# Nanobody recognition of a Mu-like prophage FluMu gp41 family protein

Target, a Mu-like prophage FluMu gp41 family protein from Burkholderia thailandensis (possibly a single domain): MIITLKHPLKLATGETVSTLTLRRGKRKDMAAAAKYSSDAGEQEDFLFARLTGLTVEDIGELDLADAKQLADSFRDMVEERDAAVDASAPAGAAGRDVRIDGRDAAAAR

Starting nanobody, numbered sequentially like the target: QVQLVESGGGLVQPGRSLRLSCAASGYSLSGKIVAWYRQAPGKQRELVASIFLASVTDYADSVKGRFTISRDNGKNTVYLQMNSLKPEDTAVYYCNVIDGNYWGQGTQVTVSS

Co-folded model of the target and the binder:
Amino acid sequence: MIITLKHPLKLATGETVSTLTLRRGKRKDMAAAAKYSSDAGEQEDFLFARLTGLTVEDIGELDLADAKQLADSFRDMVEERDAAVDASAPAGAAGRDVRIDGRDAAAAR
Amino acid sequence: QVQLVESGGGLVQPGRSLRLSCAASGYSLSGKIVAWYRQAPGKQRELVASIFLASVTDYADSVKGRFTISRDNGKNTVYLQMNSLKPEDTAVYYCNVIDGNYWGQGTQVTVSS
């Protein structure tokens, strides 16, 4: 996925770019982000750096409008999580404190 | 062992605000997609908001601009700030961790004039 920046980014190398290429994320990318930090913001910056081929420092220099565009583009790439409306109704049983399940998310209808 | 507990629901007048919390135990929310769903009587459960990482969020059109989802991994908790509440927002609100299909018991939100 190619993202056109509204505000061109000057990289640490001195190069200025007007586009980013965002590849699809994989579970190993999430594992690396989790190992990098427990902070959600730091995990996100690290993940975006991996998926764009930039440094974390370069990601930190993005205009906020472009940072939002990057986050939205990433969200669009992973939106398949709810395509089938797979949330299930709580299956509360008497005496249990929370429905515990290993079942797939299924849409309540 | 995995437990999701929603809290912060209640009865409020239209135009008021509520903040819902979803606290997890026995399971780490870090790196997980967490969502708020709601179900009104006689209706299907609907997605309200979701969060991945810190700012990768999505909202139902009916709540955009009024509701904000956020997270605090240090507290293993996800929040839903609900502003400018309307009678249409009346529902049981559920927290869901999509990976692993974990659900809480729900918290009632009632908006009534």

All structures and changes in binding described here are predictions that have not been tested in the laboratory.

## Ile33Thr

Ile33Thr, in the nanobody's CDR1 loop, was expected to reduce affinity. Isoleucine had made no consistent contact with the target, yet with threonine the complex could not be modeled reliably. The contacts did not explain this, and the starting sequence remained the working design.

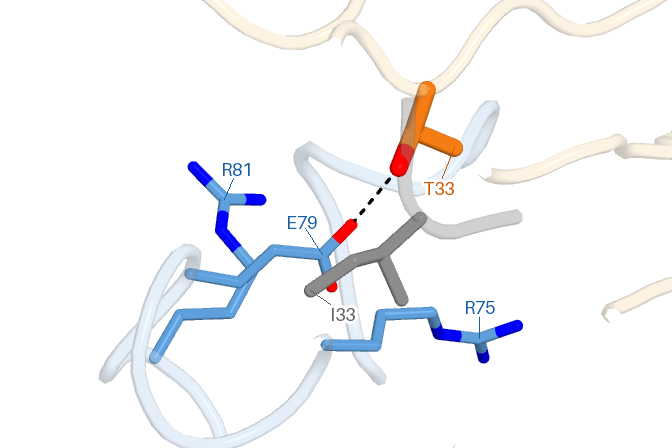
Ile33Thr with target Arg75, Glu79 and Arg81, showing the old side chain in gray, the new in orange and target residues in blue. Here and below, any dashes link polar atoms that lie close in one sampled model; some don't hold up in repeat predictions, and the text doesn't count them.

## Ala54Leu

In CDR2, Ala54Leu was also expected to reduce affinity. Alanine had rested against target Ala40 while its backbone hydrogen-bonded to target Glu44. The rejected candidate had no dependable binding geometry, perhaps because leucine was too bulky for so close an approach.

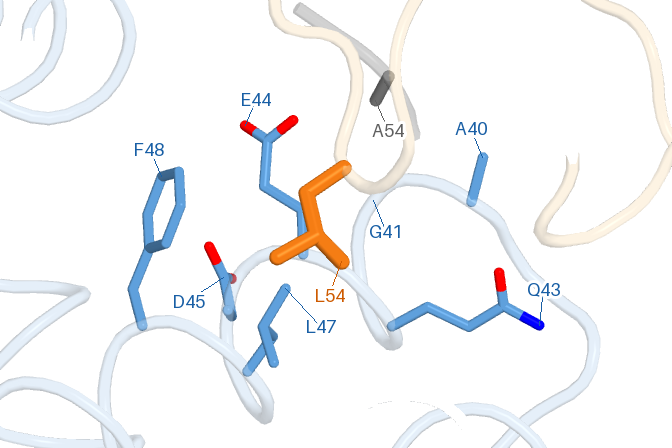
Ala54Leu overlaid on the earlier complex, near target Ala40, Glu44 and Phe48.

## Tyr102Ala

The CDR3 substitution Tyr102Ala was expected to leave affinity essentially unchanged. Although the nanobody adopted a different orientation, neither residue engaged the target consistently, suggesting that the ring contributed little. The working design kept tyrosine.

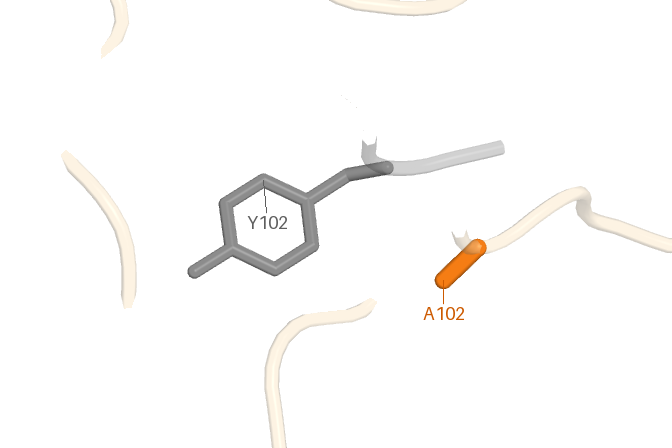
Tyr102Ala, with the earlier nanobody overlaid on the new orientation and no target residue nearby.

## Ser30Asp

Lower affinity was expected from Ser30Asp in CDR1. Serine had hydrogen-bonded to target Gln43, whereas the aspartate candidate could not be placed with confidence. A charged group that only accepts hydrogen bonds may have been a poor replacement for the neutral hydroxyl, which was retained.

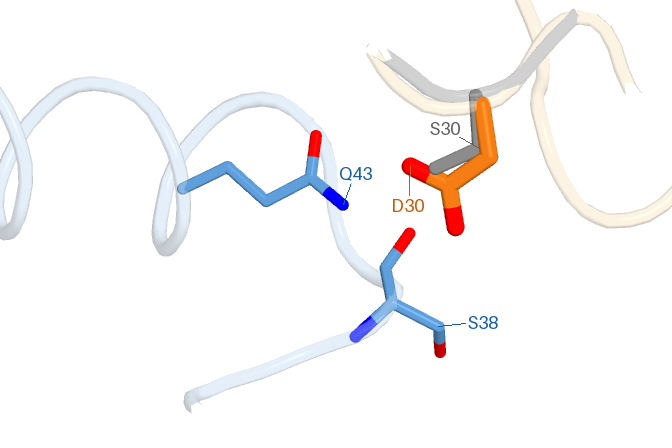
Ser30Asp overlaid on the earlier complex, beside target Ser38 and Gln43.

## Gly31Tyr

Gly31Tyr, also in CDR1, was expected to reduce affinity. Glycine had only grazed target Met30 and Gln43, and tyrosine left the binding arrangement uncertain. Its long, rigid aromatic side chain may have fitted that surface poorly, and it was not adopted.

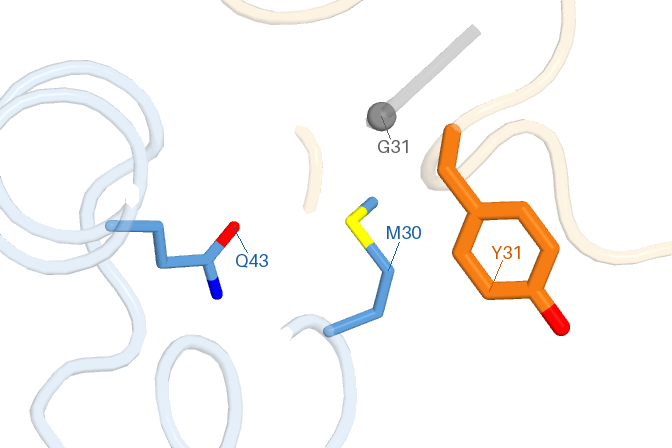
Gly31Tyr beside target Met30 and Gln43.

## Leu53Lys

The CDR2 substitution Leu53Lys was expected to weaken binding. Leucine had lain against target Met30, Gln43 and Glu44, but lysine yielded no convincing complex and was set aside. Any attraction to Glu44 apparently failed to compensate for replacing a nonpolar side chain with a charged one.

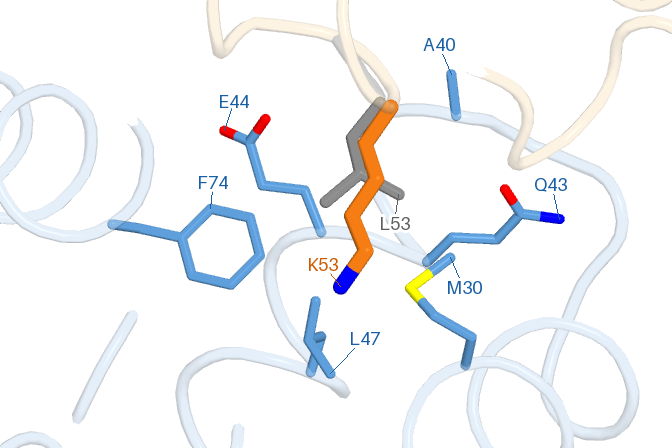
Leu53Lys overlaid on the earlier complex, among target Met30, Gln43, Glu44 and Phe74.

## Gly31Leu

Gly31Leu was expected to enhance affinity. Where glycine had made only glancing contact, leucine settled against target Met30, Ala34 and Gln43. The nanobody shifted, and its Leu53 gained contact with target Phe74. Leucine probably covered this partly hydrophobic helical surface with a better fit than tyrosine could achieve. This candidate became the working design.

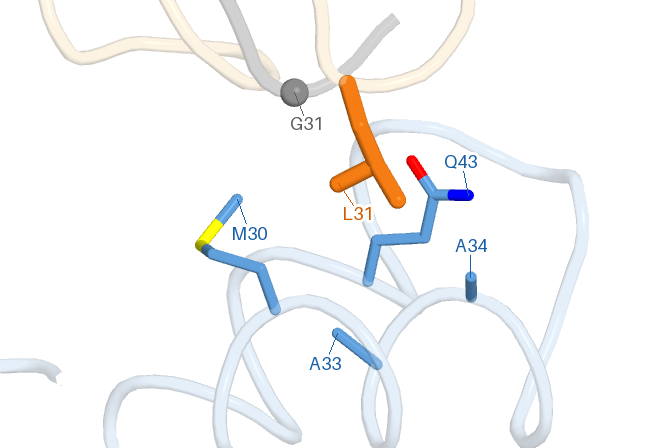
Gly31Leu with target Met30, Ala33, Ala34 and Gln43.

## Leu53Asp

A large reduction in affinity was expected from Leu53Asp. Leucine now sat against target Glu44, Leu47 and Phe74, and its replacement left no credible binding mode. Aspartate would probably have buried a charge beside two hydrophobic residues while repelling Glu44. Leucine stayed.

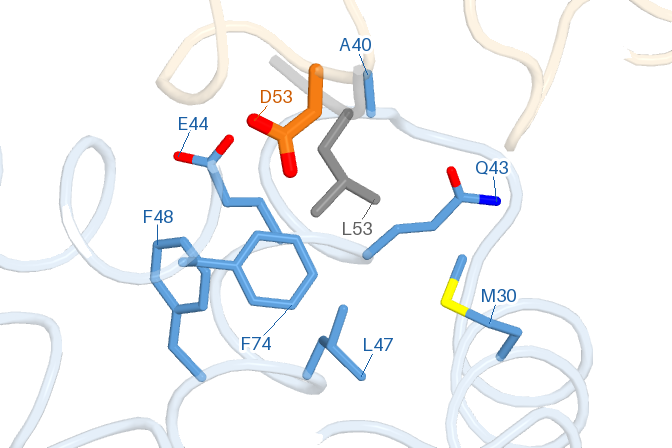
Leu53Asp overlaid on the earlier complex, among target Glu44, Leu47 and Phe74.

## Asp58Arg

Reversing a CDR2 charge with Asp58Arg was expected to enhance affinity. Aspartate had touched target Arg75 but lay near the similarly charged target Glu79. After a shift in the complex, arginine kept the Arg75 contact and formed salt bridges with target Asp76 and Glu79. These evidently outweighed its repulsion from Arg75, and the substitution joined Gly31Leu in the working design.

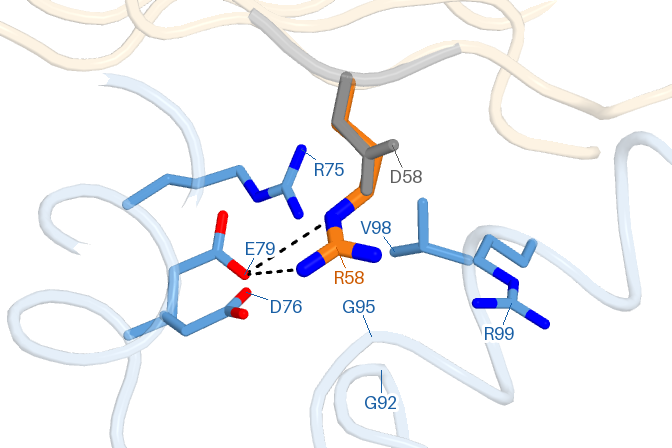
Asp58Arg near target Arg75, Asp76 and Glu79, with the earlier nanobody overlaid on the new orientation.

## Leu53Ile

Leu53Ile was expected to reduce affinity sharply. Leucine's contacts with target Glu44, Leu47 and Phe74 gave way to an unresolved binding geometry, and the candidate was dropped. Because the two isomers are similarly hydrophobic, shape was the likely cause: isoleucine branches closer to the backbone.

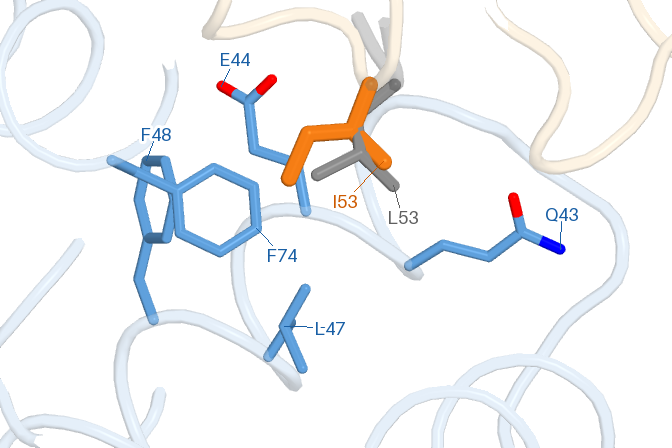
Leu53Ile overlaid on the earlier complex, near target Glu44, Leu47 and Phe74.

## Leu53His

With Leu53His, affinity was expected to fall steeply. No reliable complex emerged, so leucine was retained. A flat, polar imidazole probably matched neither the shape nor the chemistry of the site that leucine had occupied against target Glu44, Leu47 and Phe74.

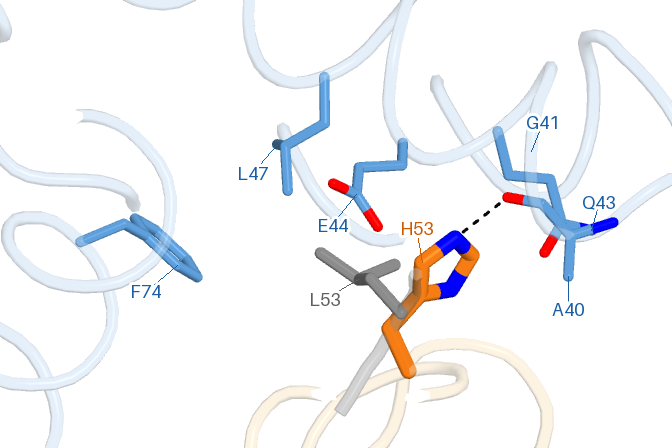
Leu53His among target Gln43, Glu44, Leu47 and Phe74.

## Val56Phe

Val56Phe, in CDR2, was expected to reduce affinity greatly. Valine had nestled against target Ala71, Phe74 and Arg75, whereas the phenylalanine candidate lacked a well-defined placement and was discarded. The larger ring may have crowded the target helix.

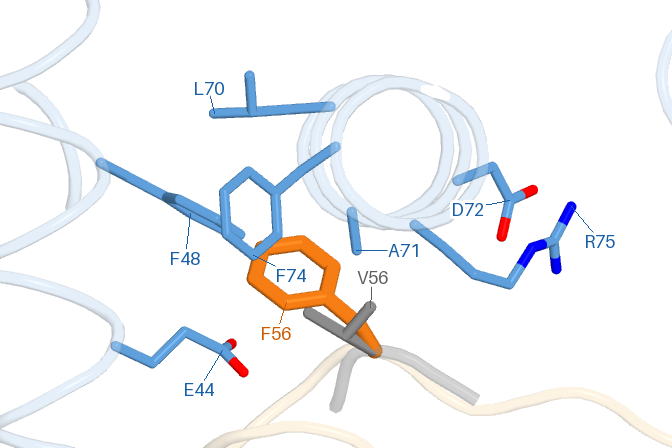
Val56Phe overlaid on the earlier complex, beside target Ala71, Phe74 and Arg75.

## Phe52Val

A major loss of affinity was expected for Phe52Val in CDR2. The ring had spanned target Met30, Phe74 and Val78, and with valine the complex became uncertain. The shorter side chain presumably could not cover this hydrophobic patch, and phenylalanine remained.

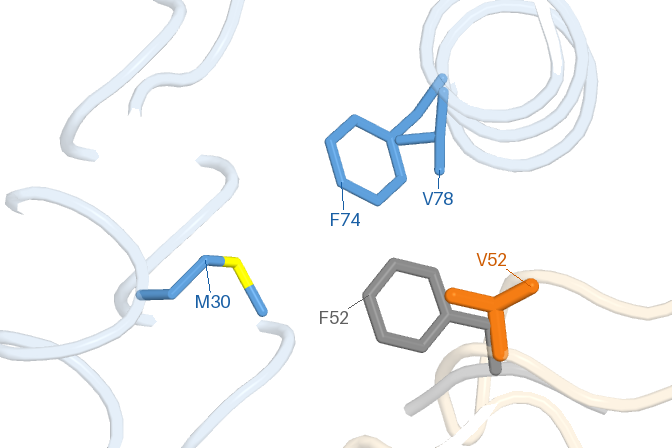
Phe52Val overlaid on the earlier complex, facing target Met30, Phe74 and Val78.

## Asp99Glu

The CDR3 substitution Asp99Glu was expected to enhance affinity. It lengthened the side chain while preserving its charge, and the nanobody moved somewhat. Neither residue made a persistent target contact, so the contacts left the gain unexplained. The working design now carried Gly31Leu + Asp58Arg + Asp99Glu.

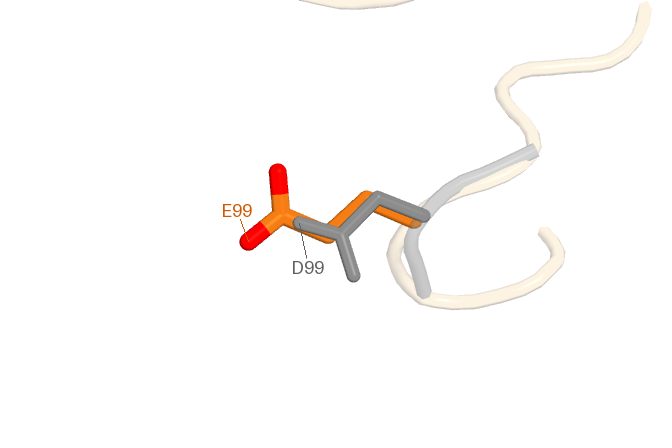
Asp99Glu, with the earlier nanobody overlaid on the new orientation and no target residue nearby.

## Leu53Asn

Leu53Asn was expected to reduce affinity. The nanobody took a different orientation, in which asparagine hydrogen-bonded to target Glu44 but lacked leucine's contacts with target Leu47 and Phe74. The polar interaction seemed a poor exchange for hydrophobic packing, and it was not carried forward.

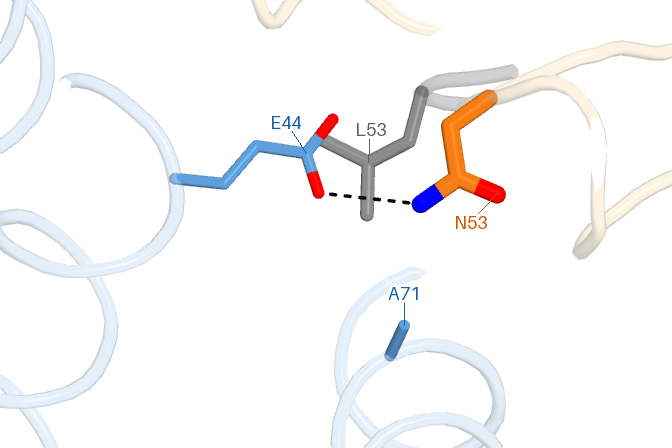
Leu53Asn near target Glu44 and Ala71, with the earlier nanobody overlaid on the new orientation.

## Asn101Leu

Weaker binding was expected from Asn101Leu in CDR3. Asparagine had brushed target Asp104 and Ala107, while leucine found no stable partner in the shifted complex. Such marginal contacts explained little, although exposing a hydrophobic side chain may have been unfavorable. Asparagine was kept.

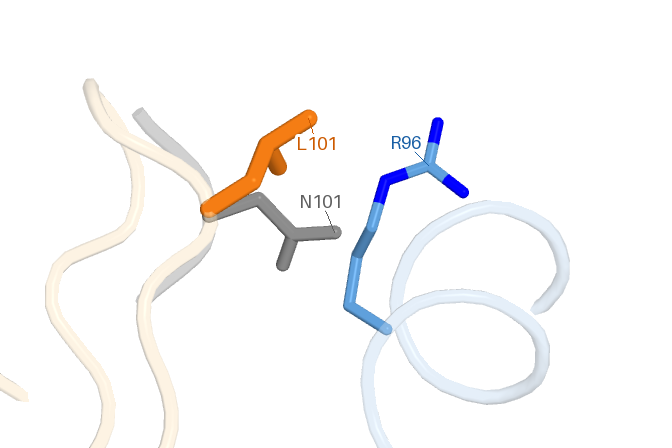
Asn101Leu near target Arg96, with the earlier nanobody overlaid on the new orientation.

## Leu53Phe

Leu53Phe was expected to reduce affinity. Phenylalanine preserved leucine's contacts with target Glu44, Leu47 and Phe74 and also reached target Met30 and Gln43, as the nanobody shifted. Accommodating the ring may have compromised the surrounding fit despite the wider contact. The working design retained leucine.

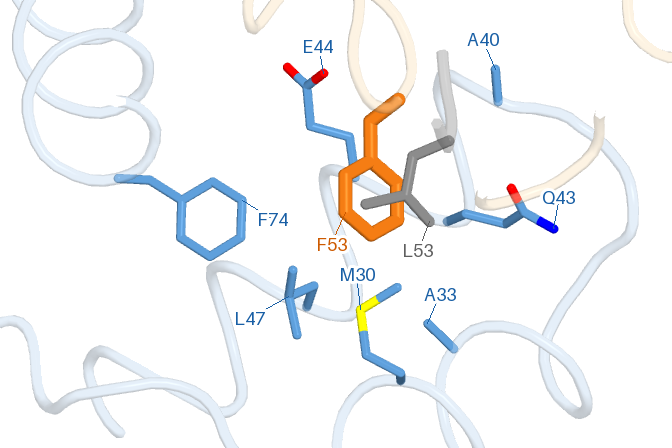
Leu53Phe among target Met30, Gln43, Glu44, Leu47 and Phe74.

## The resulting design

The best design combined Gly31Leu + Asp58Arg + Asp99Glu. It was expected to bind far more strongly than the starting nanobody, although its interface was modeled with only moderate confidence.

Final sequence: QVQLVESGGGLVQPGRSLRLSCAASGYSLSLKIVAWYRQAPGKQRELVASIFLASVTRYADSVKGRFTISRDNGKNTVYLQMNSLKPEDTAVYYCNVIEGNYWGQGTQVTVSS

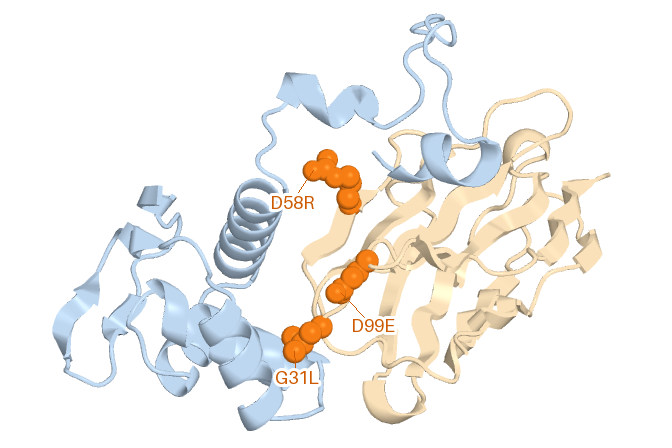
The final complex, with the target in pale blue, the nanobody in pale orange and the substituted side chains as orange spheres.

## What the target wants from a binder

The predictions favored a closely fitted hydrophobic center, supplied mainly by CDR2. The nanobody's Phe52 provided a broad ring against target Met30, Phe74 and Val78, while its Leu53 met target Glu44, Leu47 and Phe74. Charged, polar, aromatic and differently branched replacements at position 53 all fared worse. Compact side chains suited nanobody positions 54 and 56, and leucine at position 31 extended the packing to target Met30, Ala34 and Gln43.

Polar interactions surrounded this center. The nanobody's Ser30 and framework Asn73 hydrogen-bonded to target Gln43, its Ala54 backbone and Ser55 to target Glu44, and its Thr57 backbone to target Arg75. Arginine was preferred over aspartate at nanobody position 58, facing target Asp76 and Glu79. In CDR1 and CDR3, the nanobody's Ile33, Glu99 and Asn101 were favored for reasons the contacts did not reveal.

The predictions argued against aspartate at nanobody position 30, tyrosine at 31, shrinking the side chain at 52, replacing leucine at 53, and adding bulk at 54 or 56.